# Designing a minibinder against a halobacterial copper-binding protein

A tryptophan, its broad indole ring carried on a loop, marked one side of a site made mostly of strands and loops. The site belonged to the target, a plastocyanin/azurin family copper-binding protein from Halobacteria, and the sequence used may represent just one domain.

Target sequence: MTSRPTPKFEPRLAHVAVGGTVVWTLHSGDHDSTAYHPDTYGPDRIPPGTEPWASDTMSSVGETFERTFDTPGVYDYVDTQAVCTAHEQIGNVGRVVVGWPELDPEAQPALRPPQSELPRIARTRIEELNDQTHSLLSNESTTPTEES

Starting minibinder, 73 residues: MKSKDYMVAMFLYDKKNKRLVYSMAVKGLTEKEARRIYYLYQKIQPKDDEDYKIYVILARSIDEALRKLKKLI

Co-folded model of the target and the binder:
Amino acid sequence: MTSRPTPKFEPRLAHVAVGGTVVWTLHSGDHDSTAYHPDTYGPDRIPPGTEPWASDTMSSVGETFERTFDTPGVYDYVDTQAVCTAHEQIGNVGRVVVGWPELDPEAQPALRPPQSELPRIARTRIEELNDQTHSLLSNESTTPTEES
Amino acid sequence: MKSKDYMVAMFLYDKKNKRLVYSMAVKGLTEKEARRIYYLYQKIQPKDDEDYKIYVILARSIDEALRKLKKLI
């Protein structure tokens, strides 16, 4: 096992249409998907007024958790099981972008800078997600589908 | 009618133990949506390291994604 469980991997940015579904699947170990929200885990990094989620810990191979996203916005989440006591500072953060929200940190808590109480690695991950989200939403404002 | 059967799956593969660890997928996509997300994930894929690799697979089902993955590993 390496000394870095997931810090090099940024595969945790998903972009879905309103009504789109994200699925997390366990293949080994124990993992969850938990929104950043005071009612679940850590600071508030989901759209105001939306319901946070916290999956059960997935411990059986093939176990899944799904969430369908009906409100446009930017949602930050974390795998609380990948942050073991010895590696809390790793900060295994992911993001779901739903629809085409405005790039407006006042409207989208997840677009704000990372809160200073978060571990350094989590803060770095969020800054990278913010850069990627700005690129996603700025460069793709033209609709490639042409069906809409 | 445009099918919304596409998914983009990301598999974390442990090269040392030759084993999958976890995957995340966005499902219920049209082909155009899936291709866009596929390119996004390919662009942000981290460099290979000695122990782990992420595979990004465009597919219509997890079974298809796994079949495609097996050809790459």

All structures and outcomes here were computed rather than measured, with each edit's effect inferred from the predicted interface.

In the starting model, the binder's second strand paired backbone to backbone with the target from Thr21 to Ser28, while its first helix lay against target Leu13, Ala14, His15 and Trp100. Every edit was made in the binder, and each mutant was built from and compared with the baseline, the best design up to that point.

1. Changing isoleucine 54 to valine and isoleucine 62 to glutamate was predicted to be harmless but no gain, so the baseline stayed. On the binder's third strand, Ile54 had rested against target Phe9 and Pro11, whereas the shorter valine only grazed Glu10 and Pro11. Position 62, in the second helix, made no lasting contact either way. Binder Lys27 lost its salt bridge to target Glu66 at no evident cost.

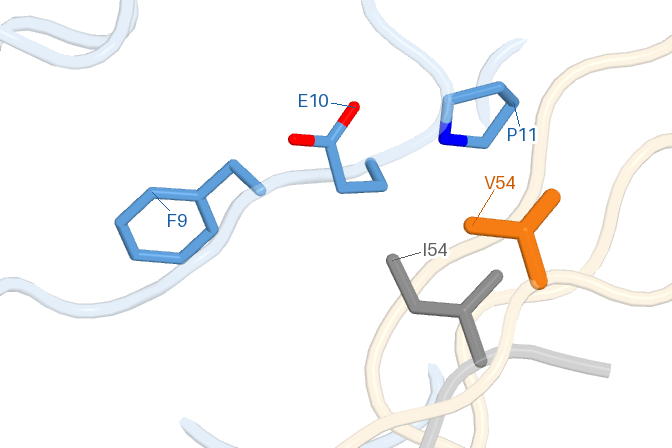
Isoleucine 54 to valine, with the old side chain gray, the new one orange, and target Phe9, Glu10 and Pro11 blue. Each close-up shows one of several predicted models, with close polar atoms joined by dashes; only those that persist from model to model count as bonds in the text.

2. Phenylalanine 11 to serine, lysine 27 to aspartate and leucine 40 to glutamine were together predicted to impair binding. The mutant could not be placed reliably. On the binder's second strand, Lys27 had lain across target Thr21 and Val23 and paired with Glu66. Aspartate might repel that glutamate, although the other edits could share the blame.

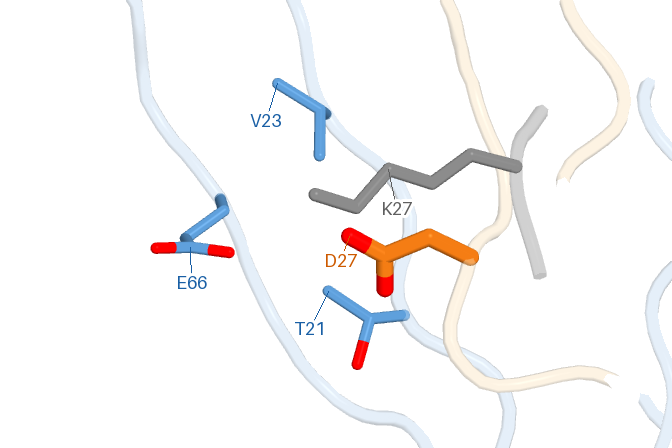
Lysine 27 to aspartate, beside target Thr21, Val23 and Glu66.

3. The edits phenylalanine 11 to threonine and aspartate 51 to arginine were predicted to be neutral and were not kept. The pose shifted, but threonine on the first strand brushed target His27 much as phenylalanine had, suggesting that the ring added little. Binder loop position 51 remained out of steady contact.

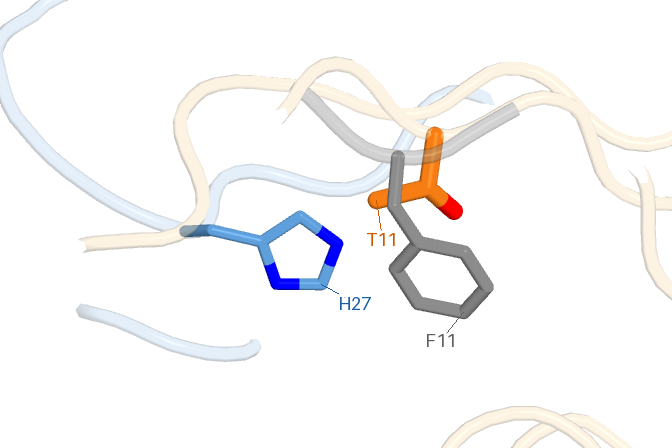
Phenylalanine 11 to threonine, near target His27.

4. A mutant combining serine 23 to aspartate, tyrosine 41 to histidine and isoleucine 44 to alanine was predicted to bind less well. Binder Ser23 had hydrogen-bonded to target Thr25 and His27, and binder Tyr41 to the backbone of target Leu13 and Ala14. Disturbing strand and helix together may have been too much, but no dependable pose emerged to show it.

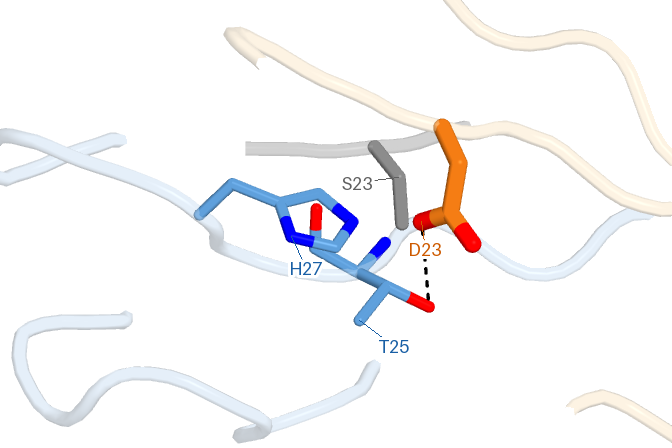
Serine 23 to aspartate, with target Thr25 and His27.

5. Alanine 25 to valine with lysine 27 to arginine was predicted to be harmful. Both positions belonged to the binder's pairing strand, where their backbones had bonded to target Val23 and Thr21. The mutant's placement was uncertain. Since arginine preserves the positive charge, crowding by the branched valine was a plausible but unproven cause.

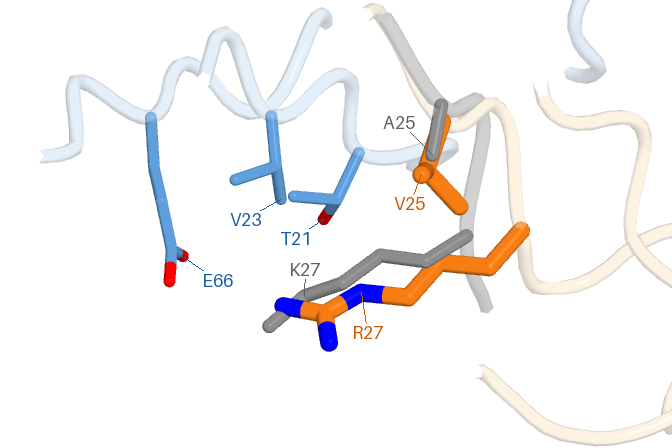
Lysine 27 to arginine and alanine 25 to valine, with target Thr21, Val23 and Glu66.

6. Binding was predicted to suffer from lysine 2 to serine, lysine 27 to serine and isoleucine 62 to tyrosine. No trustworthy pose resulted. Of these binder positions, only 27 had steadily touched the target, so losing its long, charged side chain was the likeliest explanation.

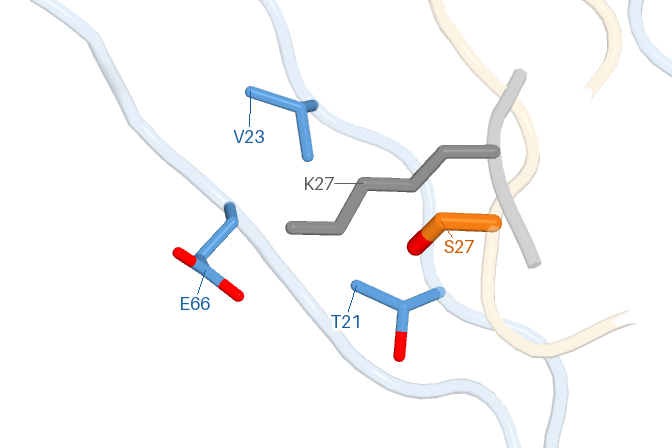
Lysine 27 to serine, beside target Thr21, Val23 and Glu66.

7. Tyrosine 22 to serine and glutamine 45 to asparagine were predicted to improve binding greatly, and this mutant became the baseline. On the second strand, serine gave up the ring's packing against target Arg12 but still hydrogen-bonded to it. In a loop where glutamine had made no steady contact, binder Asn45 lay against target Leu13 and bonded to its backbone. The pose shifted, bringing binder Tyr41 onto target His15 and binder Ile44 onto target Leu13. Either edit could have driven this reseating.

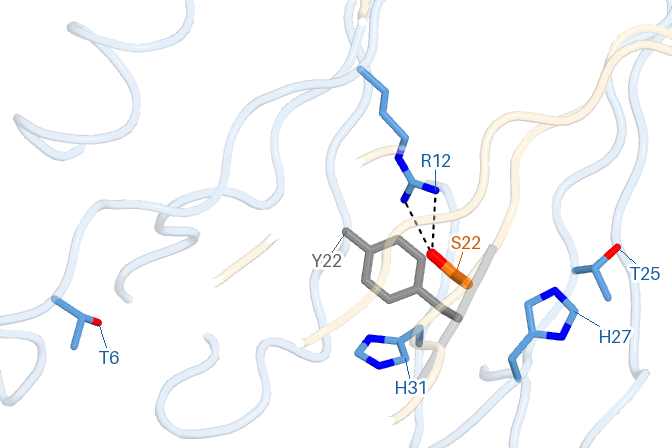
Tyrosine 22 to serine, among target Thr6, Arg12, Thr25, His27 and His31.

8. Valine 26 to isoleucine plus tyrosine 41 to asparagine was predicted to be very harmful. On the binder's strand, Ile26 kept its hold on target Val16 and added Ala14. On the helix, tyrosine had covered target Ala14 and His15 and bonded to the His15 backbone, whereas asparagine merely skimmed Leu13. In this pose, the lost helix contacts may have outweighed the added packing.

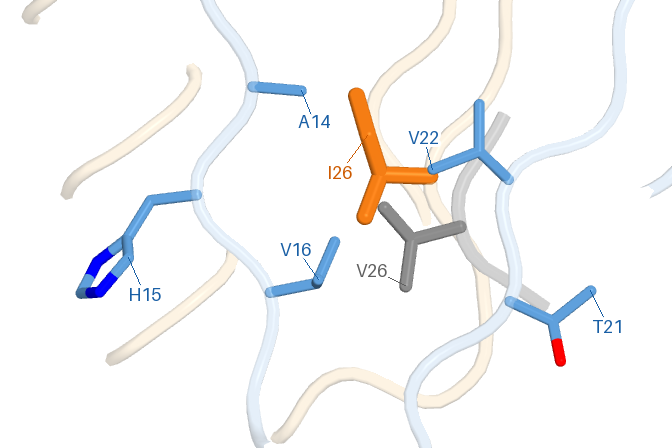
Valine 26 to isoleucine, with target Ala14, His15, Val16, Thr21 and Val22.

9. Leucine 20 to isoleucine, leucine 40 to isoleucine and tyrosine 41 to asparagine were predicted to be very helpful, and all were carried forward. Binder Ile20 stayed against target His27 as the pose shifted. In the helix, position 40 moved from target Leu136 to His15 and Trp100, while binder Asn41 packed against target His15 and bonded to its backbone. The same asparagine had missed these contacts in mutant 8, so its short amide apparently depended on how the helix was seated.

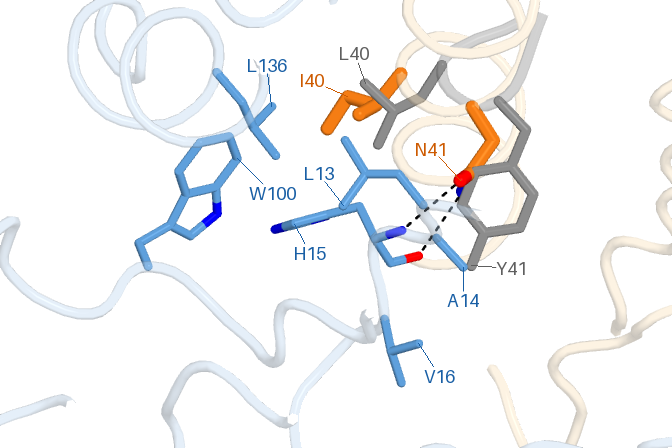
Tyrosine 41 to asparagine and leucine 40 to isoleucine, with target residues including His15, Trp100 and Leu136.

10. Serine 22 to valine and leucine 29 to asparagine were predicted to impair binding severely. Binder Val22 pressed against target Glu10 and His31, where serine had only grazed His27, and binder loop position 29 lost its faint touch on target Ala17 and Gly20. The helix also shed contacts with target His15 and Ala17, so the strand's new packing may have come at the helix's expense.

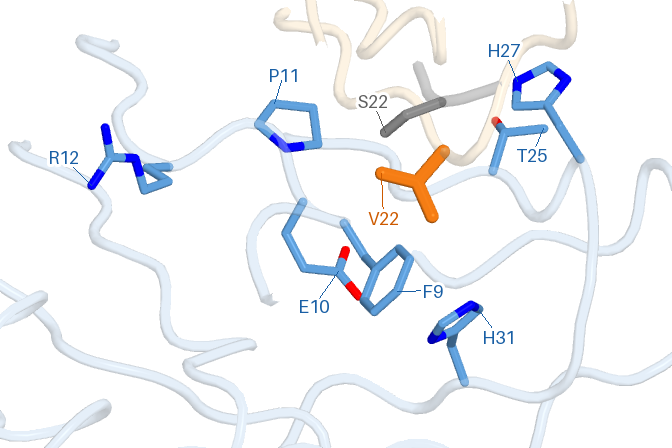
Serine 22 to valine, with target residues including Glu10, His27 and His31.

11. Great harm was predicted from isoleucine 40 to proline and isoleucine 44 to phenylalanine. These helix isoleucines had covered target His15, Trp100, Leu13 and Ala14, and without them no reliable arrangement was found. Proline lacks the backbone hydrogen that a helix needs, and phenylalanine may have been too bulky.

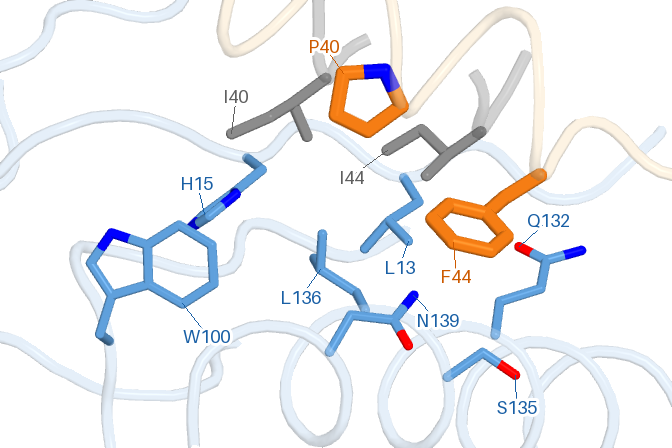
Isoleucine 44 to phenylalanine and isoleucine 40 to proline, with target residues including Leu13, His15 and Trp100.

12. Glutamate 33 to serine together with asparagine 41 to serine was predicted to be strongly harmful. The original helix residues had touched target Ala17 and His15 respectively, but neither serine held a contact, probably for lack of reach. The pose moved, and binder Ile37 came off target His15, Val16 and Ala17.

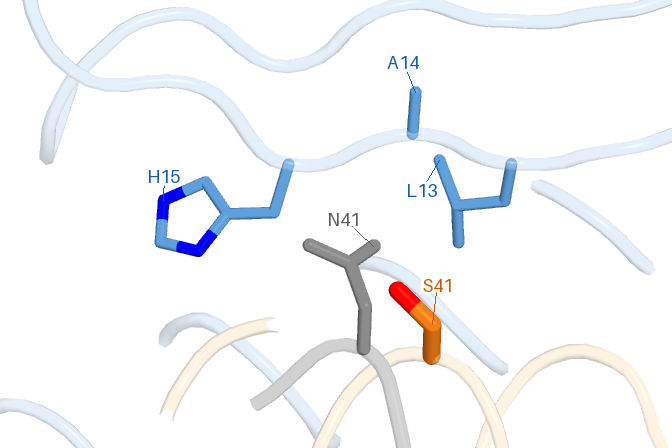
Asparagine 41 to serine, near target Leu13, Ala14 and His15.

13. With valine 21 to isoleucine, lysine 27 to tyrosine and glutamate 33 to arginine, predicted binding fell sharply. Binder Ile21 gained backbone bonds to target His27 and Ser28. However, tyrosine could not keep the salt bridge to target Glu66, and binder Ile37 left target Val16 and Ala17. Better strand pairing evidently did not compensate.

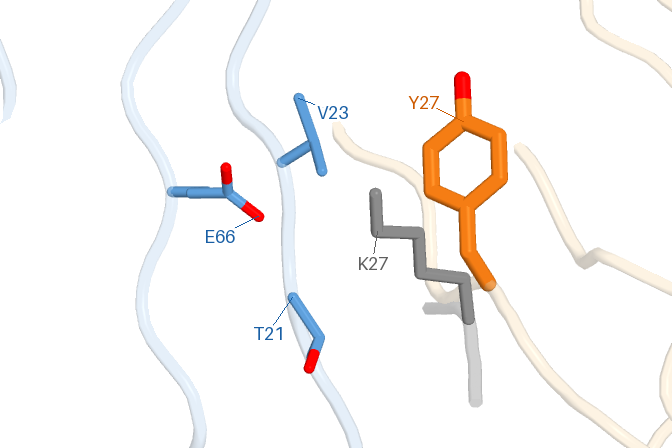
Lysine 27 to tyrosine, beside target Thr21, Val23 and Glu66.

14. Valine 21 to alanine, glutamate 33 to glutamine and isoleucine 40 to methionine were predicted to impair binding greatly. Contacts at the first two positions changed little, but methionine lay against target Leu136 instead of His15 and Trp100. Binder Ile37 and Ile44 also lost some packing, hinting that the compact, branched isoleucine had seated the helix better.

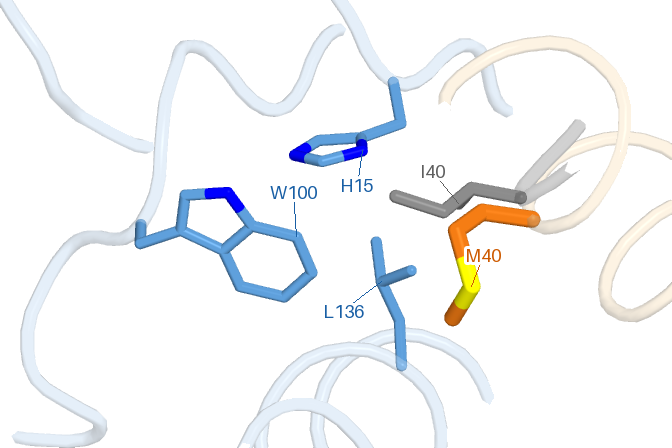
Isoleucine 40 to methionine, with target His15, Trp100 and Leu136.

15. The combination of leucine 12 to isoleucine, glutamate 33 to lysine and asparagine 45 to glutamate was predicted to be highly damaging. Binder Leu12, on the first strand, had scarcely reached target Pro7. The other edits reversed a charge beside target Ala17 and removed an amide bonded to the target Leu13 backbone. With no credible pose, the cause remained open.

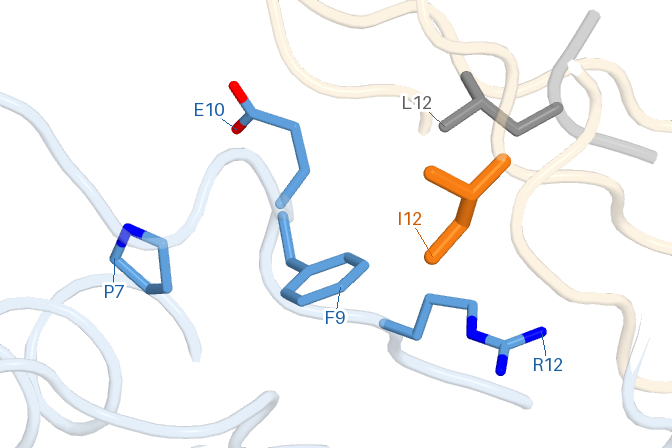
Leucine 12 to isoleucine, near target Pro7, Phe9, Glu10 and Arg12.

16. Leucine 12 to glutamate, glutamate 33 to arginine and isoleucine 40 to leucine were predicted to weaken binding drastically. This mutant also lacked a convincing placement. Leucine at binder position 40 had earlier favored target Leu136 over His15 and Trp100, which might have mattered here, as might either charge change.

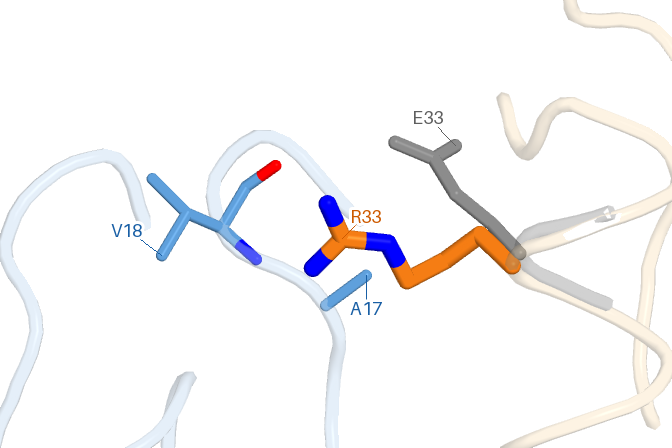
Glutamate 33 to arginine, overlaid on the baseline's pose near target Ala17 and Val18.

17. Lysine 27 to arginine and asparagine 45 to alanine were predicted to be harmless, leaving the baseline unchanged. Arginine reproduced lysine's contacts with target Thr21, Val23 and Glu66, which cast more suspicion on the valine in mutant 5. Alanine lost the hydrogen bond to target Leu13, so that bond appeared dispensable here.

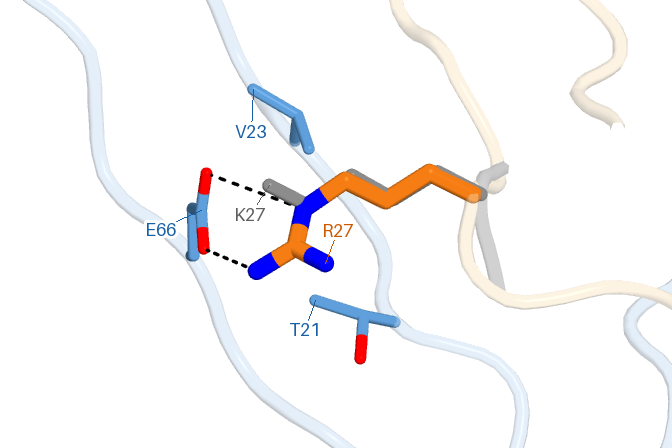
Lysine 27 to arginine, beside target Thr21, Val23 and Glu66.

18. Isoleucine 20 to leucine, valine 26 to isoleucine and glutamine 42 to arginine were predicted to be very harmful. Binder Leu20 added a backbone bond to target Ser28, binder Ile26 stayed on target Val16, and helix position 42 made no steady contact. Binder Glu33 and Ile37 both left target Ala17, possibly another trade of helix packing for strand pairing.

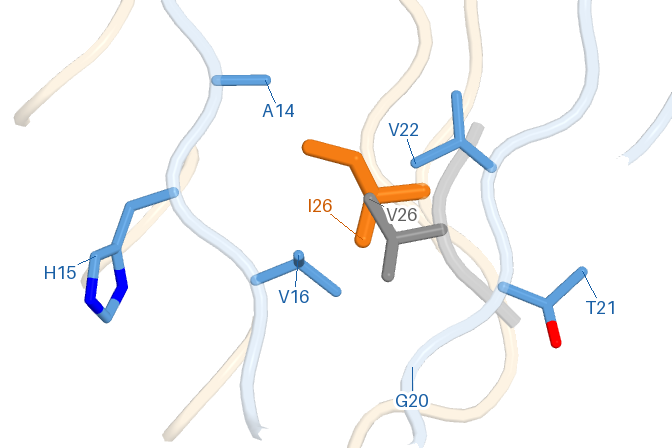
Valine 26 to isoleucine, with target residues including Ala14, Val16 and Gly20.

19. Valine 26 to isoleucine and lysine 32 to arginine were predicted to improve binding, giving a new baseline. Like valine, isoleucine rested on target Val16, perhaps filling the space more fully. Helix position 32 had no lasting contact before or after, while binder Ile54 gained packing against target Pro11. The contacts did not reveal which edit helped.

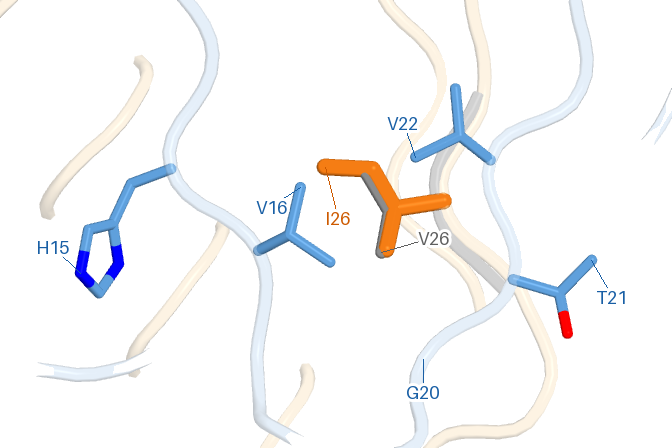
Valine 26 to isoleucine, with target His15, Val16, Gly20, Thr21 and Val22.

Mutant 19 was the best design overall, with a confidently modelled interface and far better predicted binding than the start. It carried the new residues Ile20, Ser22, Ile26, Arg32, Ile40, Asn41 and Asn45.

Final sequence: MKSKDYMVAMFLYDKKNKRIVSSMAIKGLTEREARRIYYINQKINPKDDEDYKIYVILARSIDEALRKLKKLI

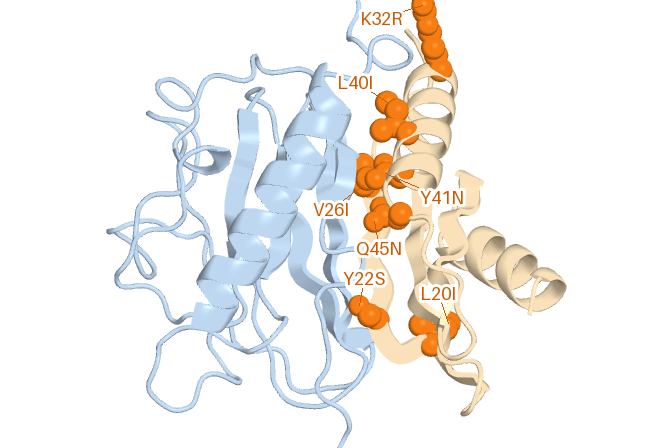
The final complex, with the target pale blue, the binder pale orange and side chains that differ from the start as orange spheres.

The predictions favored a binder that engaged this target with a strand and a helix at once. Along the strand, they favored small polar serines at 22 and 23, bonding respectively to the backbone of target Lys8 and Glu10 and to target His27. Nonpolar side chains suited binder positions 20, 24 and 26, against target His27, Trp24 and Val16, with a small alanine at 25. Position 27 did best with a long, positive side chain reaching target Glu66.

On the helix, the predictions favored isoleucines at 37, 40 and 44, covering target Leu13 through Ala17 and Trp100, with asparagine at 41 bonding to the target His15 backbone. They disfavored proline in that helix, loss of the positive charge at 27, replacement of binder Glu33 or Ile40, and strand contacts gained while the helix loosened. These preferences all came from combined edits, and context mattered: binder Ile26 and Asn41 each appeared in both helpful and harmful mutants.